Designing a nanobody against an antibiotic biosynthesis monooxygenase

The starting design is a nanobody that sits with all three of its CDR loops against helices and strands of the target, an antibiotic biosynthesis monooxygenase from Alphaproteobacteria. Every structure and binding effect here is computed rather than measured.

Target: MSGFVIIVDFRLKEGALAAFRPMIDANATASVRDEPGCRRFDVVEPEEEPGRILIYEIYDDAAAFEYHCRTPHFLNFDAQSAPLLNEKKIIRAALVCEGSS

Starting design: EVQLQASGGGLVQAGGSLRLSCAASGSIVFVISMAWYRQSPGKERELVAKSFHGETKYADSVKGRFTISNDAAKNTVDLQMNSLKPEDTAVYYCNALLLRQVGVTTILADVWGQGTQVTVSS

This is the structural model for those sequences.
């Protein structure tokens, strides 16, 4: 109820990071800027794990995530990034606690 | 490829109950929503009940009589239909909005099952 969470784990092909980062960064920026229901879209690079990118996404609800999946920026990212990937793992989760001040 | 398999229809007397079940199978990352629609002869298909990740919506004509429930682990949705009336007679269709993957490509899919007949006699 408090948020519809998506976590994405990308495993990139060797040498693909430099090409991939602008694509995912643009998708992240467009998602927060242009989607009323996208609360957060973080691009995370685990240190000492070359070729791995994690995404932490929060949407208002399932309908907001459906909207995201139909946006041009997502569809373009998904199509353009596919040749750069070895694996893409998508996890749906509930936001059960948000640490706040 | 994703398929929806529906079951549980049949003939029942007015005032009786039926339980419809629908299971999604195939290459599914996760299901976003599952729903039941129905279509009577000469009418357009109408929403009966929809389950969205912890929320539900019902047509006014079935509120209090029908209950939708889903099992996200099994990708199933059930419709418990109580206090059935002759006007509930229709073909019932399950529907799922879901995310699937072909390799690393993500596909939003709107999938429909084959209908199951529900007939309520007076």
């Amino acid at each position: 109820m408090s948020g519809f969470v998506i976590i994405v784990d990308f495993r990139l092909k060797e040498g693909a990071l430099a090409a991939f980062r602008p694509m995912i960064d643009a998708n992240a920026t467009a998602s927060v800027r242009d989607e009323p229901g996208c609360r957060r879209f973080d691009v995370v690079e685990p240190e000492e794990e070359p070729g791995r990118i994690l995404i932490y996404e929060i949407y208002d609800d399932a309908a907001a995530f459906e909207y995201h999946c139909r946006t041009p920026h997502f569809l373009n990212f998904d199509a353009q990034s596919a040749p750069l990937l070895n694996e893409k793992k998508i996890i749906r989760a509930a936001l059960v606690c948000e640490g706040s001040s | 490829e994703v398929q929806l398999q529906a079951s549980g229809g049949g003939l029942v007397q007015a005032g009786g109950s039926l339980r419809l079940s629908c299971a999604a199978s195939g290459s599914i990352v996760f299901v976003i929503s599952m729903a039941w629609y129905r279509q009577s002869p000469g009418k357009e298909r109408e929403l009966v009940a929809k389950s969205f990740h912890g929320e539900t919506k019902y047509a006014d004509s079935v509120k209090g009589r029908f209950t939708i429930s889903n099992d996200a682990a099994k990708n199933t949705v059930d419709l418990q239909m109580n206090s059935l009336k002759p006007e509930d007679t229709a073909v019932y269709y399950c529907n799922a909005l879901l995310l699937r993957q072909v390799g690393v490509t993500t596909i939003l899919a709107d999938v429909w099952g084959q209908g199951t007949q529900v007939t309520v006699s007076s």

Numbering runs sequentially along each chain, not by an antibody scheme. In CDR1, Phe30 rests on the target's Ile6, Phe65 and Arg92. In CDR2, His53 lies against the target's Phe4 and Arg92. CDR3 stretches from the target's helix at Phe65 to Arg70 across to its strand at Lys88. Below, changed residues are always the binder's, and the partners they touch are the target's.

Design 1. His53→Asp + Ile107→His. His53 rests on Phe4 and Arg92, while Ile107 in CDR3 has no lasting partner. The variant is predicted to bind more strongly than the starting design, and both changes are carried forward. Asp53 forms a salt bridge with Arg92 and a hydrogen bond to the backbone of Ala62, while His107 remains free. Charge pairing is the likely gain, though it is not tested alone.

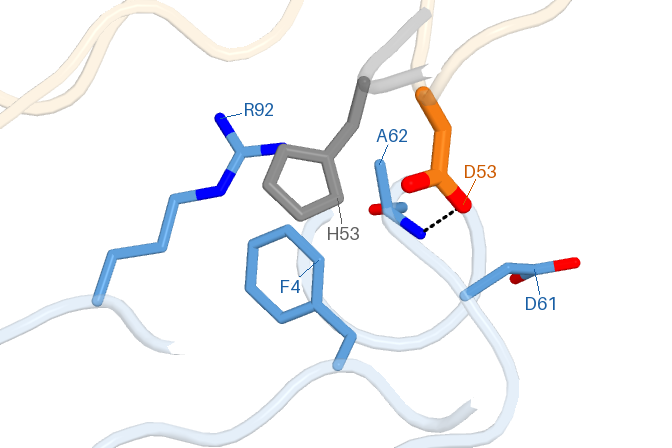
His53→Asp beside target Phe4, Ala62 and Arg92, with the old side chain gray, the new one orange and target residues blue. Throughout, dashed lines are the polar contacts of just the one model drawn; some don't hold up in repeat predictions, and the text doesn't count them.

Design 2. Phe30→Glu + Val31→Thr + Asp53→Met. Phe30 covers Ile6, Phe65 and Arg92, the backbone of Val31 bonds to Arg92, and Asp53 pairs with that arginine. Predicted affinity stands far below that of the best design so far. No reliable pose emerges. Burying a charge in place of a ring and removing a salt bridge could both contribute.

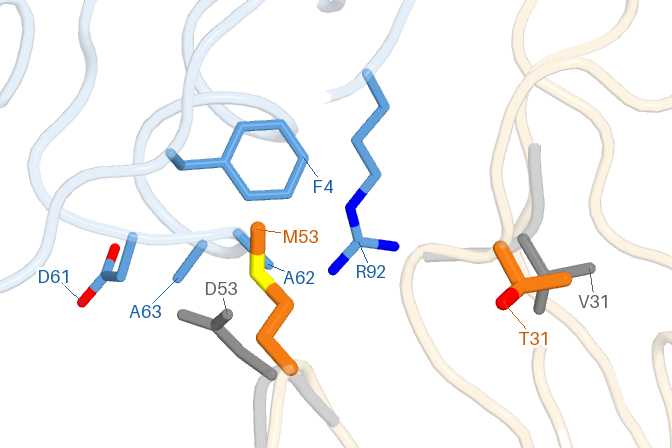
Asp53→Met and Val31→Thr, overlaid on the earlier pose near target Phe4, Ala62 and Arg92.

Design 3. Leu97→Phe + Val104→Asn + Thr105→Leu, all in CDR3. Leu97 touches Glu66, Val104 lies on Ala82, Leu85, Glu87 and Lys88, and Thr105 only grazes Asp78 and Ala82. In this binder, the changes boost predicted binding, and all three are kept. Phe97 spans Glu66, Cys69 and Arg70, Asn104 bonds backbone to backbone with Lys88, and Leu105 settles on Leu85 and Glu87. The pose shifts, bringing the binder's Ser33 to Glu66 and its Phe30 to Ile90, while its Asp53 leaves Ala62. The larger nonpolar side chains probably fill the surface better, but the credit belongs to the set.

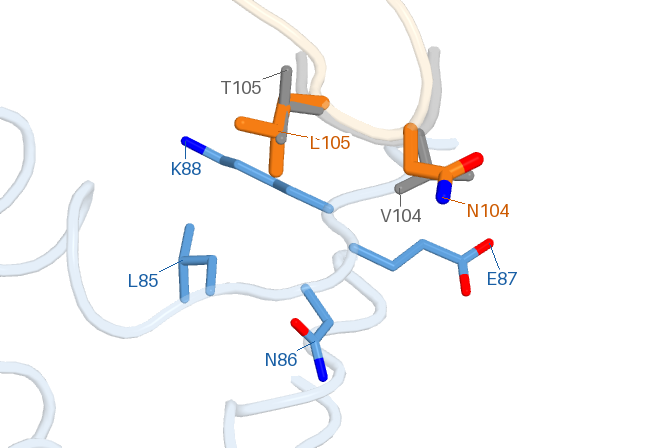
Val104→Asn and Thr105→Leu near target Leu85, Glu87 and Lys88, with the old binder overlaid on the new pose.

Design 4. Glu55→Gly + Leu105→Phe + Asp110→Asn. Glu55 in CDR2 sits near the like-charged Asp61, Leu105 touches Leu85 and Glu87, and Asp110 in CDR3 forms a salt bridge with Arg70. The sequence containing these changes is predicted to bind far more loosely. Phe105 adds Asn86, but Gly55 holds nothing, Asn110 merely brushes Arg70, and the binder's Phe52 leaves Ala62 and Glu66. The lost salt bridge may outweigh any relief from repulsion.

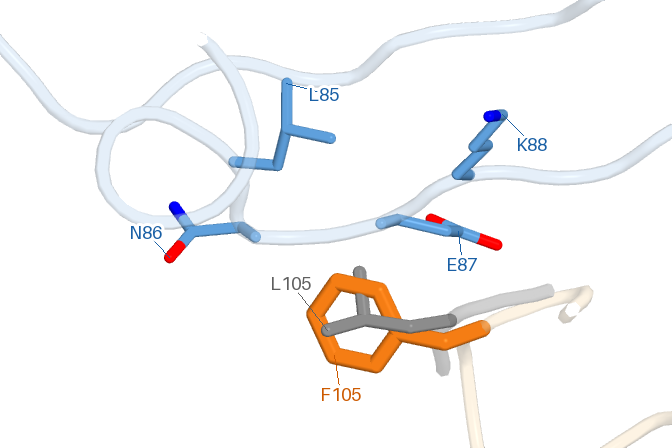
Leu105→Phe beside target Leu85, Asn86, Glu87 and Lys88.

Design 5. Val29→Ile + Ser33→Lys + Asp53→His. In CDR1, Val29 grazes Ile90 and Ser33 hydrogen-bonds to Glu66, while Asp53 pairs with Arg92. This variant appears, in the model, to bind far less strongly than the best design so far. Ile29 adds nothing, and His53 hardly reaches Arg92. Lys33 pairs with Glu66 but approaches the positive Arg70, and the binder's Lys50 loses its own bridge to Glu66. The new salt bridge thus seems only to displace an existing one.

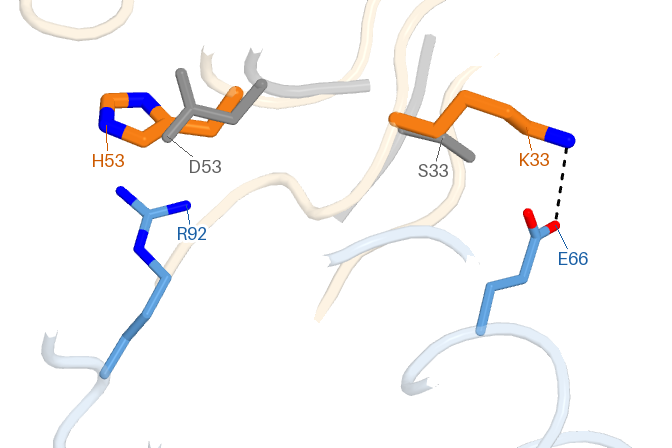
Asp53→His and Ser33→Lys with target Glu66 and Arg92.

Design 6. Phe30→Gln + Leu108→Val. Phe30 covers Ile6, Phe65, Ile90 and Arg92, and Leu108 in CDR3 touches Cys69 and Phe74. Computed affinity falls far below that of the best design so far. Val108 keeps both partners, but Gln30 retains only Arg92. A flexible amide is probably a poor substitute for a ring on this nonpolar patch.

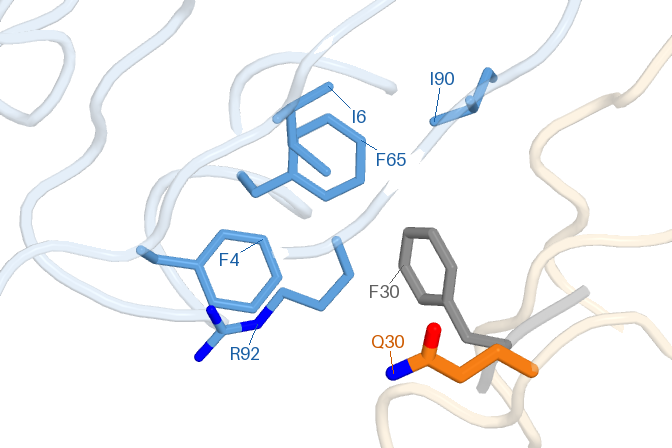
Phe30→Gln among target Ile6, Phe65, Ile90 and Arg92.

Design 7. Ser33→Lys + Phe52→Val + Thr106→Ile. Ser33 bonds to Glu66, and Phe52 in CDR2 covers Ala62, Ala63 and Glu66. Thr106 in CDR3 lies on Lys88 and Ile90 and bonds to the Lys88 backbone. Together the changes sharply reduce predicted binding. Lys33 again takes Glu66 from the binder's Lys50, Val52 falls short of Glu66, and Ile106 adds Lys89 but loses the hydrogen bonds. Any of these could be responsible.

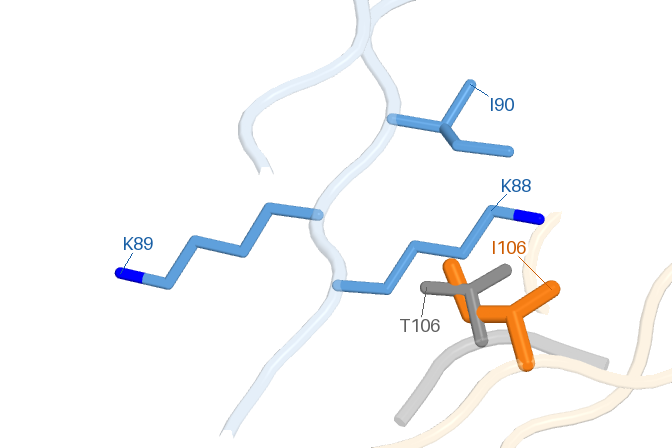
Thr106→Ile against target Lys88, Lys89 and Ile90.

Design 8. Phe30→Glu + Leu99→Ala + Asn104→Val. Phe30 and the CDR3 residue Leu99 both touch Ile90, while Asn104 lies on Glu87 and bonds to the Lys88 backbone. The resulting sequence is expected to bind far more loosely. The model finds no dependable pose, plausibly because two side chains are stripped from the same nonpolar patch.

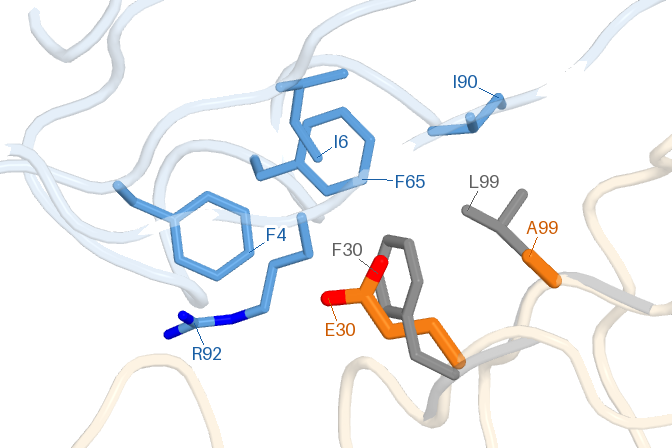
Phe30→Glu and Leu99→Ala, overlaid on the earlier pose near target Ile6, Phe65 and Ile90.

Design 9. Ser33→Asn + Phe97→Asp. Ser33 bonds to Glu66, and Phe97 lies across Glu66, Cys69 and Arg70. The prediction is that this variant binds far less strongly than the best design so far. Its placement is uncertain, so new contacts cannot be assigned. Aspartate would give up the ring's broad surface and might repel Glu66.

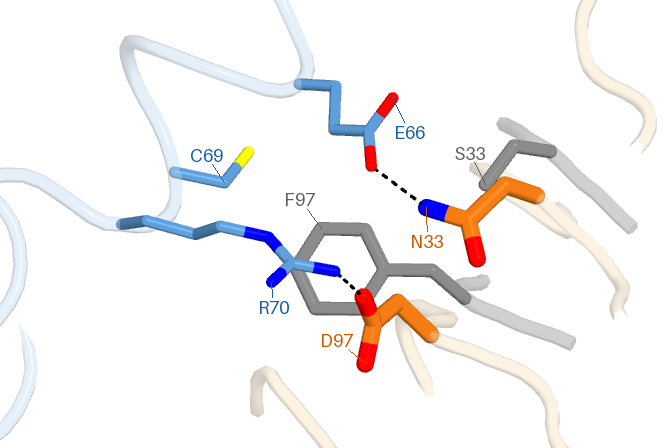
Phe97→Asp and Ser33→Asn near target Glu66, Cys69 and Arg70.

Design 10. Phe30→Val + Leu108→Met. Phe30 sits on the patch around Phe65, and Leu108 on Cys69 and Phe74. Modelled affinity stands far below that of the best design so far. Met108 extends to Phe65, but Val30 only skims Arg92. Valine is nonpolar, so position 30 appears to need size as well as hydrophobicity.

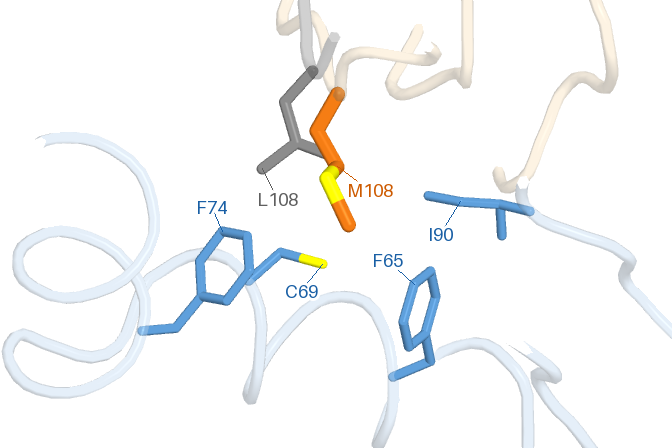
Leu108→Met beside target Phe65, Cys69, Phe74 and Ile90.

Design 11. Ser33→Gly + Asn104→Thr. Ser33 bonds to Glu66, while Asn104 touches Glu87 and the Lys88 backbone. In this binder, the pair greatly reduces predicted binding. Thr104 keeps its partners and adds a bond to the Asn86 backbone. Gly33 contacts nothing, however, and the binder's Phe30 leaves Ile6, Phe65 and Ile90. The serine may help hold CDR1 in place.

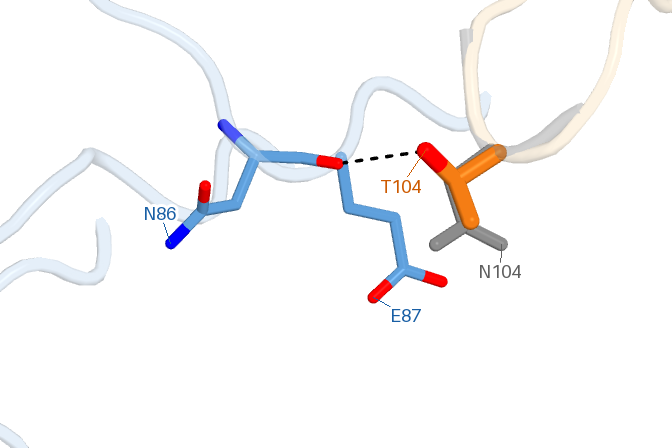
Asn104→Thr beside target Asn86 and Glu87.

Design 12. Ser33→Gly + Asp53→Ala. The old residues bond to Glu66 and Arg92, respectively. The sequence containing both changes is computed to bind far more loosely. Both polar links disappear, and the binder's Phe30 again slips off Phe65 and Ile90. Seeing this in both Gly33 variants supports a positioning role for serine.

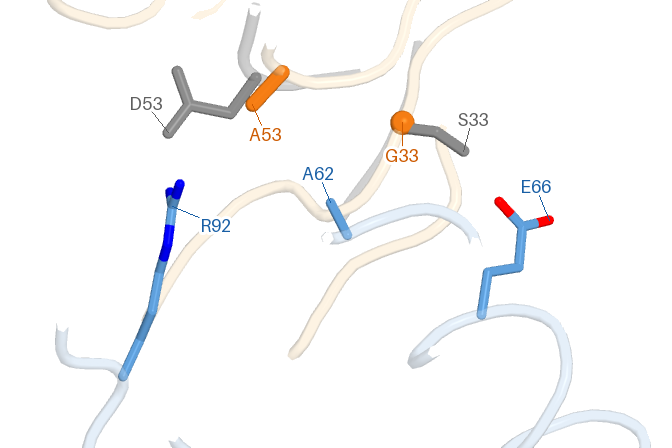
Asp53→Ala and Ser33→Gly with target Ala62, Glu66 and Arg92.

Design 13. Val29→Ile + Glu55→Leu. Val29 scarcely meets Ile90, and Glu55 lies near the negative Asp61. This variant is predicted to bind about as strongly as the best design so far and is not adopted. Ile29 stays marginal, Leu55 rests on Asp61, and the binder's Thr106 loses its bonds to Lys88. Either the repulsion is mild or its relief is offset.

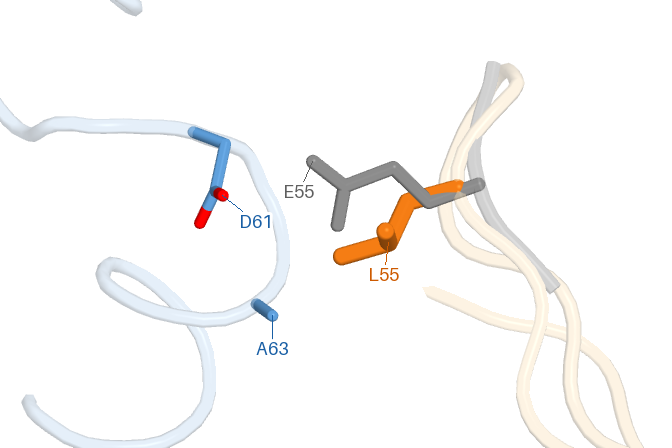
Glu55→Leu near target Asp61 and Ala63.

Design 14. Phe30→Glu + Leu108→Ile. Phe30 covers Ile6, Phe65, Ile90 and Arg92, and Leu108 touches Cys69 and Phe74. Predicted affinity stands below that of the best design so far. Glu30 abandons the nonpolar residues but forms a salt bridge with Arg92, and Ile108 adds Ile90. These gains may explain why the drop is smaller than in the earlier designs that replace Phe30.

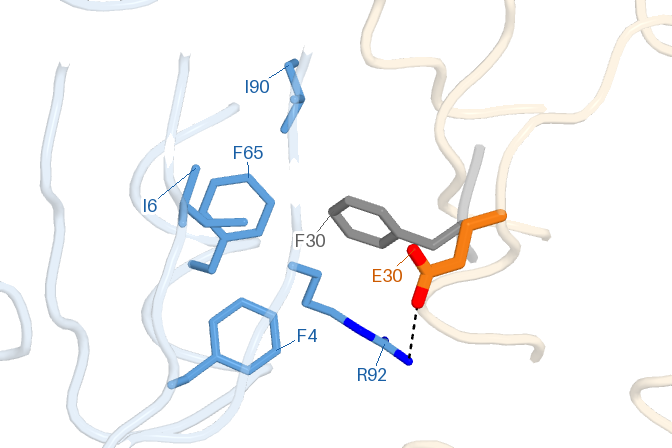
Phe30→Glu among target Ile6, Phe65, Ile90 and Arg92.

Design 15. Thr106→Val + Leu108→Pro. Thr106 lies on Lys88 and Ile90 and bonds to the Lys88 backbone, while Leu108 touches Cys69 and Phe74. The two changes boost computed binding and are carried forward. Val106 keeps its packing and a backbone bond to Lys88, and Pro108 touches only Phe74. Elsewhere in CDR3, Leu99 gains Phe65, Leu105 gains Ala82, and His107 now hydrogen-bonds to Asp78. Proline restricts the backbone and may favor a better-fitting loop, though neither change is tested alone.

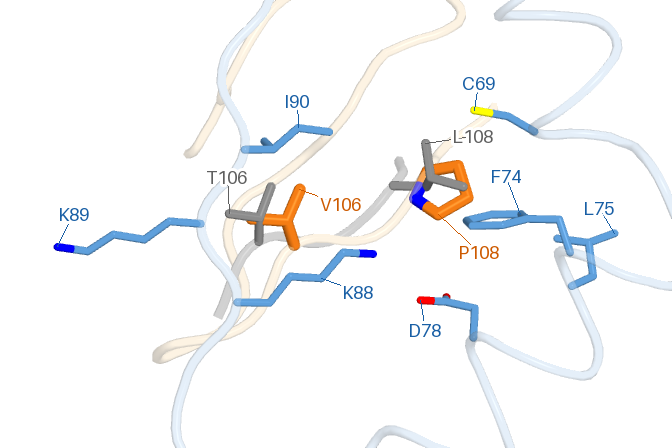
Thr106→Val and Leu108→Pro near target Phe74, Asp78, Lys88 and Ile90.

Design 16. Val31→Ile + Phe52→Tyr. Val31 bonds to Arg92 through its backbone, and Phe52 covers Ala62, Ala63 and Glu66. The sequence containing these changes is expected to bind with about the same tightness and is not adopted. The old contacts persist, and Tyr52 adds a hydrogen bond to Glu66. That bond may only repay the cost of taking the hydroxyl out of water.

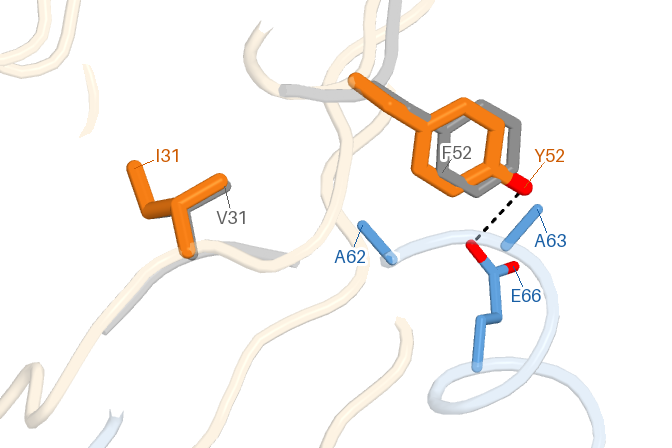
Phe52→Tyr and Val31→Ile with target Ala62, Ala63 and Glu66.

Design 17. Phe30→Gln + Val106→Trp. Phe30 occupies its patch around Phe65, and Val106 lies on Lys88 and Ile90. The model indicates that this variant binds far less strongly than the best design so far. Gln30 again retains only Arg92, while Trp106 rests on Lys89 and Ile90 and keeps a backbone bond to Lys88. Losing the Phe30 ring could suffice to explain the drop, so the effect of tryptophan remains unclear.

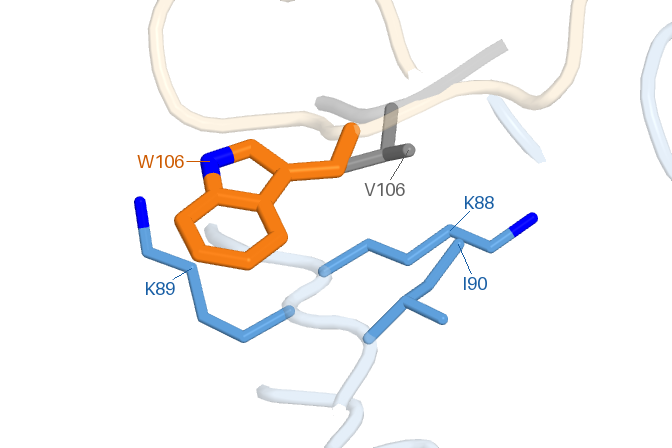
Val106→Trp against target Lys88, Lys89 and Ile90.

The overall best is design 15, which has a confidently modelled interface and is predicted to bind far more strongly than the start. It carries His53→Asp + Leu97→Phe + Val104→Asn + Thr105→Leu + Thr106→Val + Ile107→His + Leu108→Pro.

Final design: EVQLQASGGGLVQAGGSLRLSCAASGSIVFVISMAWYRQSPGKERELVAKSFDGETKYADSVKGRFTISNDAAKNTVDLQMNSLKPEDTAVYYCNAFLLRQVGNLVHPADVWGQGTQVTVSS

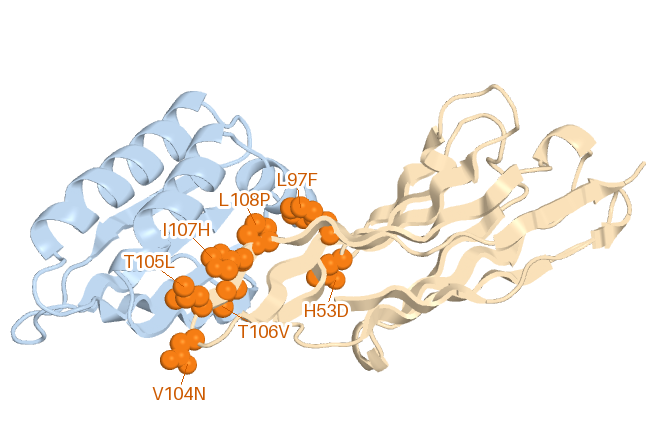
The whole final complex, with the target pale blue, the binder pale orange and side chains that differ from the start as orange spheres.

What does this target want from a binder? The predictions favor a large aromatic side chain at binder position 30, joined by Leu99, over the target's patch around Phe65 and Ile90. Along the target's helix from Ala62 to Arg70, they favor rings at binder positions 52 and 97. They also favor the binder's Ser33 and Lys50 facing Glu66, and its Asp110 facing Arg70. Aspartate is preferred at binder position 53, although its bridge to Arg92 is not among the final model's steady contacts.

In CDR3, the favored arrangement has backbone bonds from positions 104 and 106 to the target's Lys88, leucine at 105, histidine at 107 toward Asp78, and proline at 108 against Phe74. Binder positions 29, 31 and 55 seem to tolerate the nonpolar replacements tried. Since changes always come in groups, each preference is an inference, but the predictions argue against small or polar side chains at binder position 30, lysine or glycine at 33, a negative charge at 97, and giving up existing salt bridges.